# Reshaping an antibody interface against YoeB

The target is YoeB, a bacterial endoribonuclease. The site addressed here combines a stretch of its β-sheet with neighbouring loops, offering hydrophobic side chains, charged groups and exposed backbone.

Target sequence: MRLVWDPSAWEDYTHWQTIDRRVLKRVNTLIDSCLREPFAGIGKPEQLKYGAQGAWSRRITDEHRLVYLVDGDDLVILQARYHY

Starting antibody Fv: VH: QVQLVQSGAEVKKPGASVKVSCKASGYTFTNYYIHWVRQAPGQGLEWMGYINSNSGETSYHQNFKDRVTMTRDTSISTAYMELSRLRSDDTAVYYCARPKFVLSPFGFLAIWGQGTTVTVSS VL: DIVMSQSPSSLSASVGDRVTITCKSSQSLYDDEIRKNLLAWYQQKPGKSPKLLIYWASRRASGVPDRFSGSGSGTDFTLTISSLQPEDFATYYCQQTSSGITFGQGTKLEIK

Predicted complex (target, then binder):
Amino acid sequence: MRLVWDPSAWEDYTHWQTIDRRVLKRVNTLIDSCLREPFAGIGKPEQLKYGAQGAWSRRITDEHRLVYLVDGDDLVILQARYHY
Amino acid sequence: QVQLVQSGAEVKKPGASVKVSCKASGYTFTNYYIHWVRQAPGQGLEWMGYINSNSGETSYHQNFKDRVTMTRDTSISTAYMELSRLRSDDTAVYYCARPKFVLSPFGFLAIWGQGTTVTVSS
Amino acid sequence: DIVMSQSPSSLSASVGDRVTITCKSSQSLYDDEIRKNLLAWYQQKPGKSPKLLIYWASRRASGVPDRFSGSGSGTDFTLTISSLQPEDFATYYCQQTSSGITFGQGTKLEIK
């Protein structure tokens, strides 16, 4: 699969590069898992039920989620910060 | 080549039912939802609902909830839409459509069937 | 349902013209969780199935010419055709996917 970043998700990623390297490492681990198996694996992969129904998420922390979609052979990262 | 091929035109009387088929080819059928959209003559597009081709889970628009049933047969990569208790205002072209994103019900409908004309006349 | 209102309902234009079509939703289509507008534009020619042109309000679908562009956010959206070609005469629909699915009433674009 190709890894594709939405610009706002890239901003989230670079935020973690400067603010919290433990969170960054977790995000990298989740992305690696997504690239192998986008709908199964670590972080409790689940489809969002309210609001953006149709996007998938994995838990980074209690406060943050990795939000993504699959478009053909592309893993599209939409968000890597917050989850309200 | 990714495509959706629908069953042929139907003529029905009020009170009857119609079942339209939608056969997928060129992609993994169970990776995508199938949506159903209709268009009355000279009118706009009206969404009816979707089915998750993998799980069989459905979501119907309120206007059709009591009369529509969406099913699929994964062994032949085919989705179905059945509309019962037909009325003359159900006369329309019925489309099946596949979304852009894998296992997502977002209605960015990237692939459309050719349409099935259903005529309901008394 | 979220109501989608298109304007104008029809318009006549010549090859080479710049054309704009507007779409207004009864509720904001911006989703804070994924940071996207849940809006699409479709083209439909007589006797043919609709074709997806734009998703996320501004992203062109695969194979769509770059003379088509989408813009707007929240409740107000625009489809622009920068230089009209003979094959662009069709009916255009906006569509929301924030809460169920609703299409606008359509805009018929006719040759002068």
């Amino acid at each position: 699969m190709r890894l594709v970043w939405d610009p706002s998700a890239w901003e989230d990623y670079t935020h973690w590069q400067t603010i919290d390297r433990r969170v960054l490492k977790r995000v990298n681990t989740l992305i690696d898992s997504c690239l192998r198996e986008p709908f199964a694996g670590i972080g409790k992969p689940e489809q969002l039920k309210y609001g953006a129904q149709g996007a998938w998420s994995r838990r980074i922390t209690d406060e943050h989620r990795l939000v993504y979609l699959v478009d053909g052979d592309d893993l599209v990262i939409l968000q890597a910060r917050y989850h309200y | 080549q990714v495509q959706l091929v629908q069953s042929g035109a139907e003529v029905k009387k009020p009170g009857a039912s119609v079942k339209v088929s939608c056969k997928a080819s060129g992609y993994t059928f169970t990776n995508y939802y199938i949506h159903w959209v209709r268009q009355a003559p000279g009118q706009g597009l009206e969404w009816m609902g979707y089915i998750n081709s993998n799980s069989g889970e459905t979501s119907y628009h309120q206007n059709f909830k009591d009369r529509v049933t969406m099913t699929r047969d994964t062994s032949i990569s085919t989705a179905y839409m059945e509309l019962s208790r037909l009325r003359s205002d159900d006369t329309a072209v019925y489309y099946c459509a596949r979304p852009k994103f894998v296992l997502s019900p977002f209605g960015f409908l990237a692939i459309w069937g050719q349409g099935t004309t259903v005529t309901v006349s008394s | 349902d979220i109501v989608m209102s298109q304007s104008p309902s029809s318009l006549s234009a010549s090859v080479g013209d710049r054309v704009t079509i507007t779409c207004k939703s009864s509720q904001s289509l911006y989703d804070d969780e994924i940071r996207k507008n849940l809006l699409a534009w479709y083209q439909q020619k007589p006797g043919k199935s609709p074709k997806l042109l734009i998703y996320w309000a501004s992203r062109r679908a695969s194979g769509v010419p770059d003379r088509f562009s989408g813009s707007g956010s929240g409740t107000d959206f625009t489809l622009t055709i920068s230089s009209l070609q003979p094959e662009d005469f069709a009916t255009y629909y906006c569509q929301q996917t924030s809460s169920g699915i609703t299409f606008g009433q359509g805009t018929k674009l006719e040759i002068k």

Residues are numbered sequentially along each chain, not by an antibody scheme. All structures and binding changes come from computational prediction, with nothing measured in a laboratory.

The starting design is the first lead. In its heavy-chain CDR-H3 loop, Lys100 forms a salt bridge with target Asp71, Phe101 rests against target Leu69 and Asp71, and Val102 pairs its backbone with target Val70. Light-chain Arg35 and Lys36 form salt bridges with target Asp12 and Asp6, respectively.

## Heavy-chain K100H with light-chain D31W and R35N

What happens when three charged residues become largely neutral?

Result: The variant is predicted to impair binding severely. In the current lead, heavy-chain Lys100 and light-chain Arg35 supply salt bridges, while light-chain Asp31 hydrogen-bonds to the backbone of target Ala52. Losing these may be costly, but the variant has no reliable pose to confirm it.

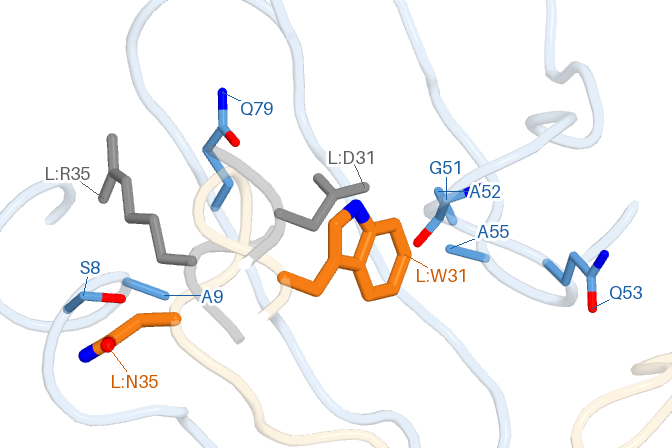
Light-chain D31W and R35N near target Ala52 and Gln79, with old side chains gray, new ones orange and target residues blue. Throughout, dashed lines are the polar contacts of just the one model drawn; the text counts only contacts that most of the models share.

## Heavy-chain F101G and P105D with light-chain E33D

How does the design respond to losing two rings and shortening an acid?

Result: A much weaker binder is expected, and its placement is uncertain. Glycine cannot reproduce the packing of heavy-chain Phe101, and aspartate adds charge where heavy-chain Pro105 meets target Gly54. Light-chain Glu33 only grazes the target, so the heavy-chain replacements seem likelier causes.

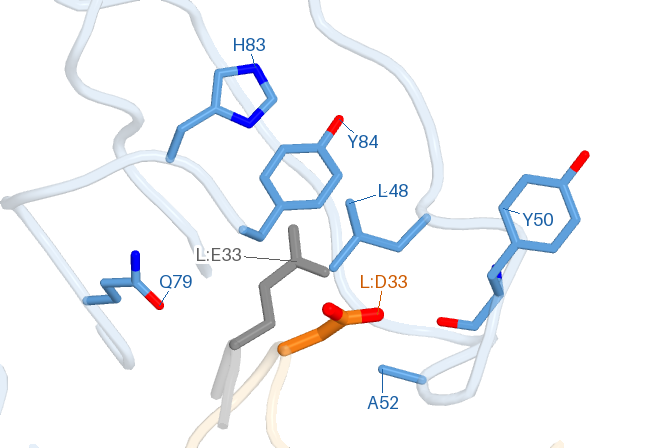
Light-chain E33D near target Leu48, Tyr50 and His83.

## Heavy-chain K100H and S104H

What do two histidines in CDR-H3 do?

Result: The pair is predicted to be strongly deleterious. Mostly uncharged, histidine is probably a poorer partner than lysine for target Asp71. It is also bulkier than heavy-chain Ser104, which hydrogen-bonds to the backbone of target Gly54. No trustworthy pose emerges to test either idea.

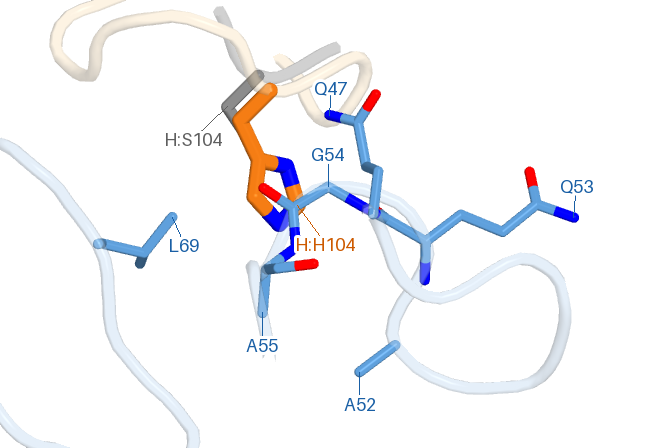
Heavy-chain S104H, laid onto the lead's pose near target Gln53 and Gly54.

## Heavy-chain K100R, V102I and L103I with light-chain E33D

What if every replacement keeps its chemical class?

Result: These changes are predicted to impair binding sharply, leaving the new contacts uncertain. In the current lead, heavy-chain Val102 and Leu103 both lie against target Phe39, beside the Lys100 salt bridge. Charge and hydrophobicity are preserved, suggesting that shape matters somewhere in this set.

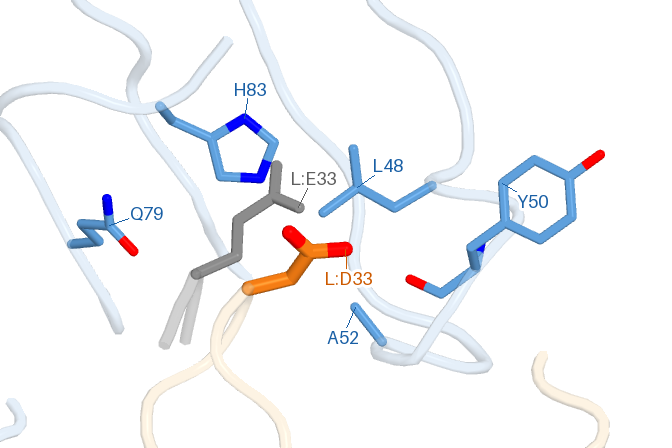
Light-chain E33D beside target Leu48, Tyr50 and Gln79.

## Heavy-chain Y33H and F101Y

How does exchanging aromatic rings affect the design?

Result: This variant is expected to be a far weaker binder and cannot be placed confidently. Heavy-chain Tyr33 only brushes target Gln47, whereas Phe101 sits against target Leu69 and Asp71. An added hydroxyl may fit poorly there, though neither replacement is tested alone.

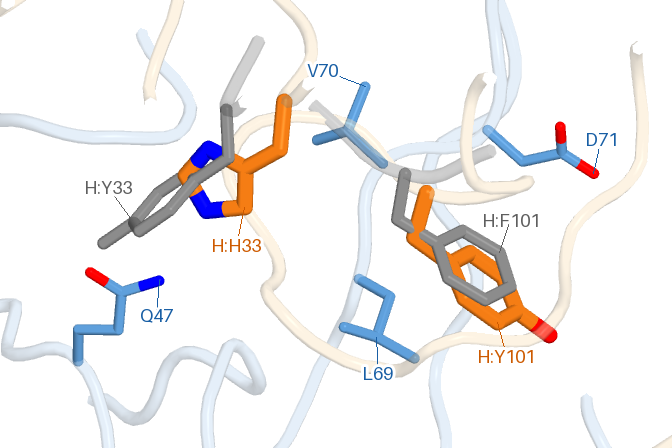
Heavy-chain F101Y and Y33H with target Gln47, Leu69 and Asp71.

## Heavy-chain Y33R, F101M, L103F and F106Y

What follows from adding an arginine and reshaping three hydrophobic residues?

Result: The combination is predicted to be highly deleterious. It alters the heavy-chain side chains facing target Phe39, Leu69 and the Ala52–Ala55 loop at once. Without a dependable pose, the cause stays unresolved, and the starting design remains the current lead.

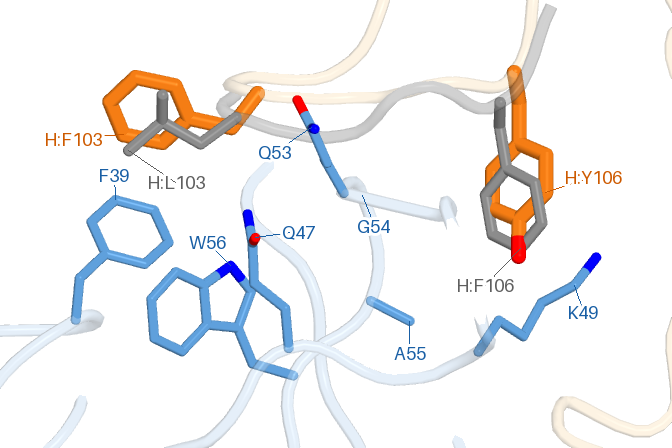
Heavy-chain L103F and F106Y near target Phe39, Gln53 and Trp56.

## Heavy-chain L103G and F106V with light-chain T97S

What happens when three side chains shrink?

Result: The variant is predicted to improve binding and becomes the current lead. The pose shifts. Heavy-chain Gly103 gives up leucine's packing against target Phe39, and heavy-chain Val106 trades phenylalanine's broad packing for a backbone hydrogen bond with target Ala52. Light-chain Ser97 hydrogen-bonds to target Gln53, where threonine has no steady contact.

Heavy-chain Ser104 and Phe108 also settle against target Gln53, while Ser104 and Pro105 lose contacts with target Gly54. Smaller side chains may let CDR-H3 reseat itself, but no single replacement can take the credit.

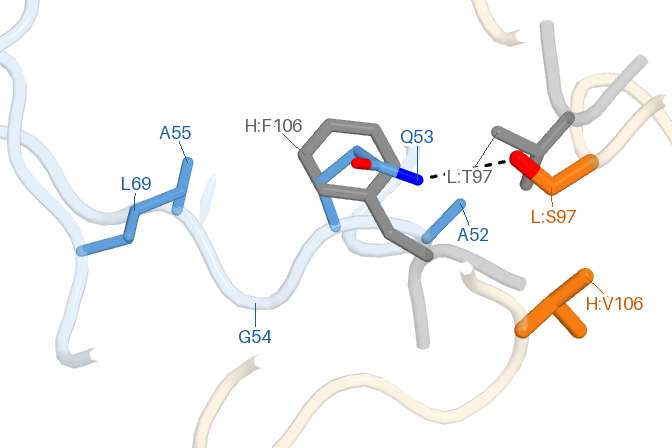
Heavy-chain F106V and light-chain T97S with target Ala52, Gln53 and Leu69.

## Heavy-chain S104A and P105E

How does the loop fare without its serine hydroxyl and proline ring?

Result: The pair is predicted to be beneficial, and both replacements are kept. Heavy-chain Ala104 loses serine's hydrogen bond to target Ala52 but still touches target Gln53. Heavy-chain Glu105 retains proline's packing against target Ala52 and adds a backbone-to-backbone hydrogen bond with it. Proline restricts the backbone and lacks an amide hydrogen, so its removal may matter more than the new charge.

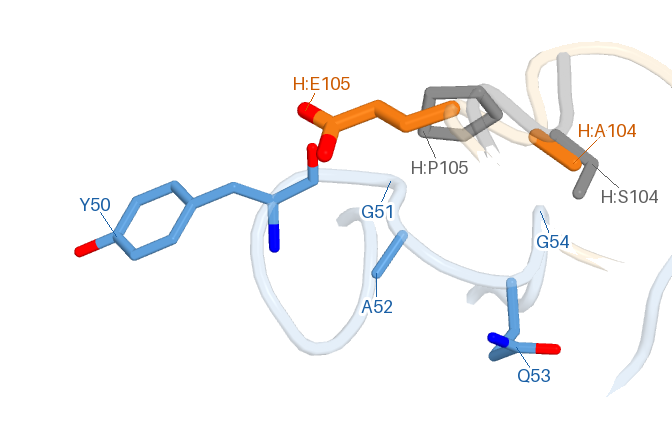
Heavy-chain S104A and P105E beside target Gly51, Ala52 and Gln53.

## Heavy-chain A104T and G107H

What is the effect of larger side chains at these loop positions?

Result: They are predicted to impair binding greatly. In the current lead, heavy-chain Ala104 rests on target Gln53 and heavy-chain Gly107 skims it. Crowding is plausible, although the variant's pose is too uncertain to show it.

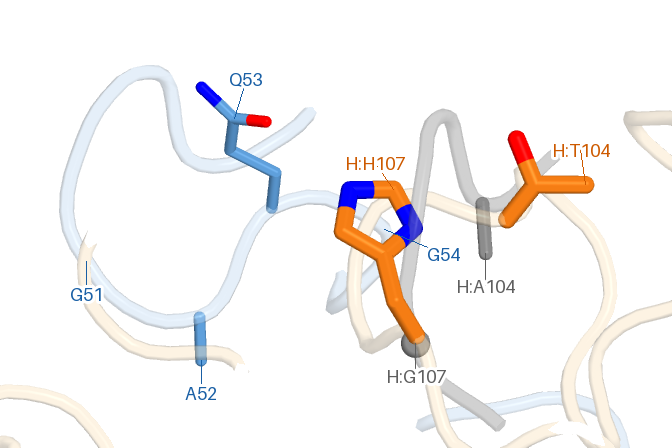
Heavy-chain A104T and G107H near target Ala52 and Gln53.

## Heavy-chain S53A, E57G and V106Y with light-chain E33D

What comes of changing three loops together?

Result: A stronger binder is expected, and the current lead takes on all four replacements. Light-chain Glu33 lies against target Leu48 and Tyr84; the shorter Asp33 keeps the Leu48 contact, forms a salt bridge with target Lys49 and hydrogen-bonds to target His83. Light-chain Asp32 also gains a salt bridge with that lysine.

Heavy-chain Tyr106 preserves valine's backbone bond to target Ala52, while heavy-chain positions 53 and 57 make no steady contact before or after. The contacts point toward E33D, but it is not isolated, and it also appears in two earlier losing variants.

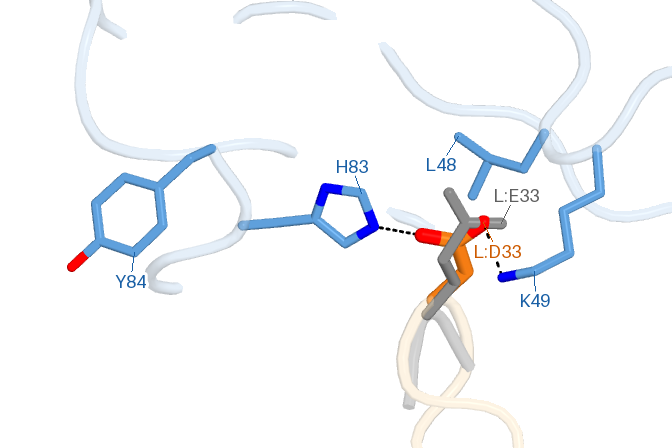
Light-chain E33D with target Leu48, Lys49, His83 and Tyr84.

## Light-chain D31E and S97W

How do a longer acid and a large aromatic perform?

Result: Together they are predicted to be severely deleterious. Light-chain Glu31 loses aspartate's salt bridge with target Lys49, and light-chain Trp97 exchanges a hydrogen bond to target Gln53 for packing. Heavy-chain Glu105 also loses its backbone bonds to target Gly51 and Ala52, suggesting that the disturbance spreads across chains.

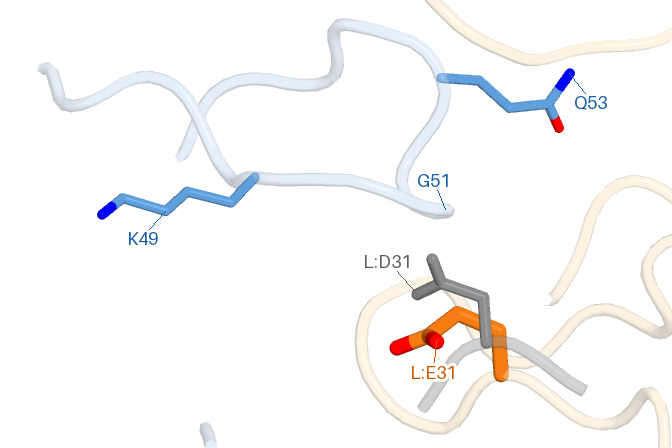
Light-chain D31E near target Lys49, Gly51 and Gln53.

## Heavy-chain G107E with light-chain D31Y

What if one chain gains an acid and the other loses one?

Result: The variant is expected to be a much weaker binder. Light-chain Tyr31 lies against target Gly51, and neither it nor light-chain Asp32 pairs with target Lys49. Heavy-chain Glu107, like glycine, scarcely reaches target Gln53, so it apparently offers little compensation.

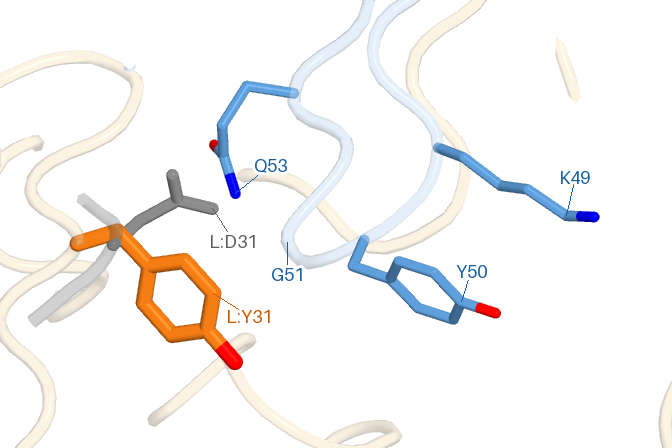
Light-chain D31Y near target Lys49, Tyr50 and Gly51.

## Heavy-chain G103R with light-chain K36E and R59K

How does the interface respond to redistributed charges?

Result: This set is predicted to impair binding, though less drastically than the previous one. Heavy-chain Arg103 reaches target Phe39, which glycine does not, and light-chain Lys59 keeps arginine's salt bridge with target Asp6. Light-chain Glu36, however, replaces a salt bridge to Asp6 with a nearby like charge, making repulsion a likely cause.

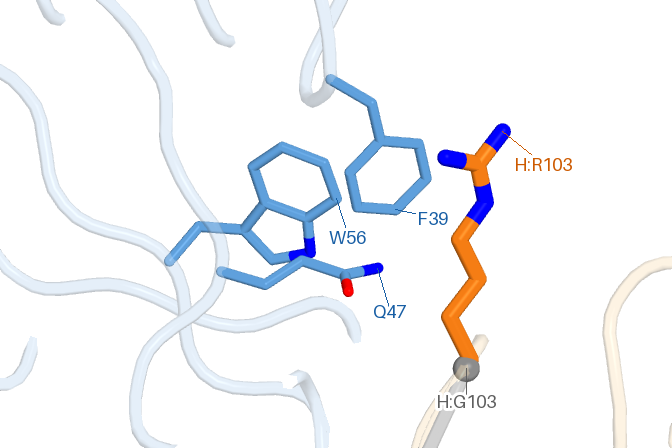
Heavy-chain G103R with target Phe39, Gln47 and Trp56.

## Heavy-chain F101Y, G103A and G107K

What happens when two glycines gain side chains and a ring gains a hydroxyl?

Result: The replacements are predicted to be strongly deleterious, and no reliable pose is found. Both heavy-chain glycines make only glancing contact in the current lead, but may permit the loop's shape. Tyrosine could also disturb the fit of heavy-chain Phe101 against target Leu69.

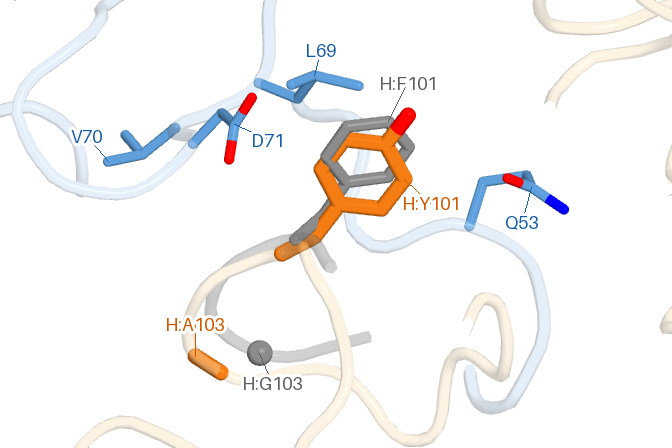
Heavy-chain F101Y and G103A near target Gln53, Leu69 and Asp71.

## Heavy-chain F101K and G107H

What do a lysine and a histidine bring to these positions?

Result: A far weaker binder is expected, so the current lead stands. Lysine could in principle pair with target Asp71, but it sacrifices the ring that covers target Leu69, while histidine adds bulk near target Gln53. With the pose uncertain, either could be responsible.

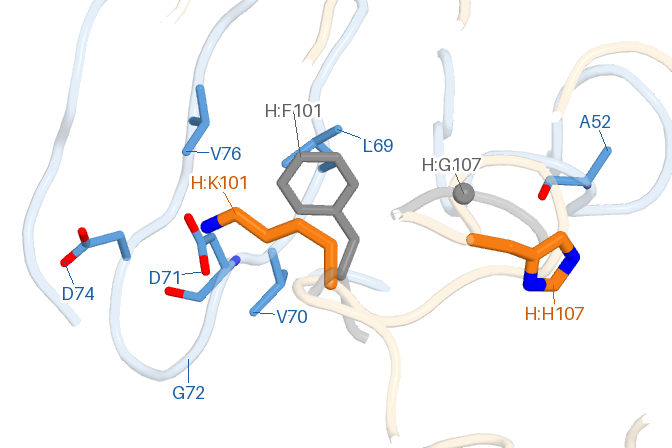
Heavy-chain F101K and G107H, laid onto the lead's pose near target Ala52, Leu69 and Asp71.

## The final design and what YoeB asks of a binder

The best design carries heavy-chain S53A, E57G, L103G, S104A, P105E and F106Y (by way of valine), with light-chain E33D and T97S. It is expected to be a much stronger binder than the start, and its interface is modelled with confidence.

Final sequence: VH: QVQLVQSGAEVKKPGASVKVSCKASGYTFTNYYIHWVRQAPGQGLEWMGYINANSGGTSYHQNFKDRVTMTRDTSISTAYMELSRLRSDDTAVYYCARPKFVGAEYGFLAIWGQGTTVTVSS VL: DIVMSQSPSSLSASVGDRVTITCKSSQSLYDDDIRKNLLAWYQQKPGKSPKLLIYWASRRASGVPDRFSGSGSGTDFTLTISSLQPEDFATYYCQQSSSGITFGQGTKLEIK

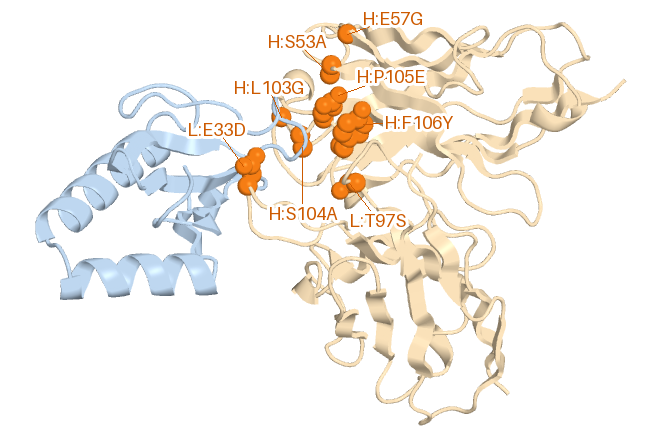
The final complex, with the target pale blue, the binder pale orange and side chains that differ from the start as orange spheres.

On the heavy chain, the predictions favor an anchor along the target's Leu69–Asp71 strand: positive Lys100, hydrophobic Phe101 and backbone-paired Val102. They then favor small residues at heavy-chain positions 103, 104 and 107, with Glu105 and Tyr106 bonding through their backbones to the target's Gly51–Ala52 segment. Valine makes the same bond at position 106.

On the light chain, they favor aspartates at 31, 32 and 33 around target Lys49, and positive residues at 36 and 59 beside target Asp6. Light-chain Ile34 and Trp56 cover target Leu78, Arg35 hydrogen-bonds to target Gln79 and Arg81, and the small Ser97 meets target Gln53.

The predictions argue against placing an acid beside target Asp6, enlarging heavy-chain Gly107, or replacing heavy-chain Lys100, heavy-chain Phe101 or light-chain Asp31. Each of these changes comes with other replacements, so the cautions are inferences from combinations.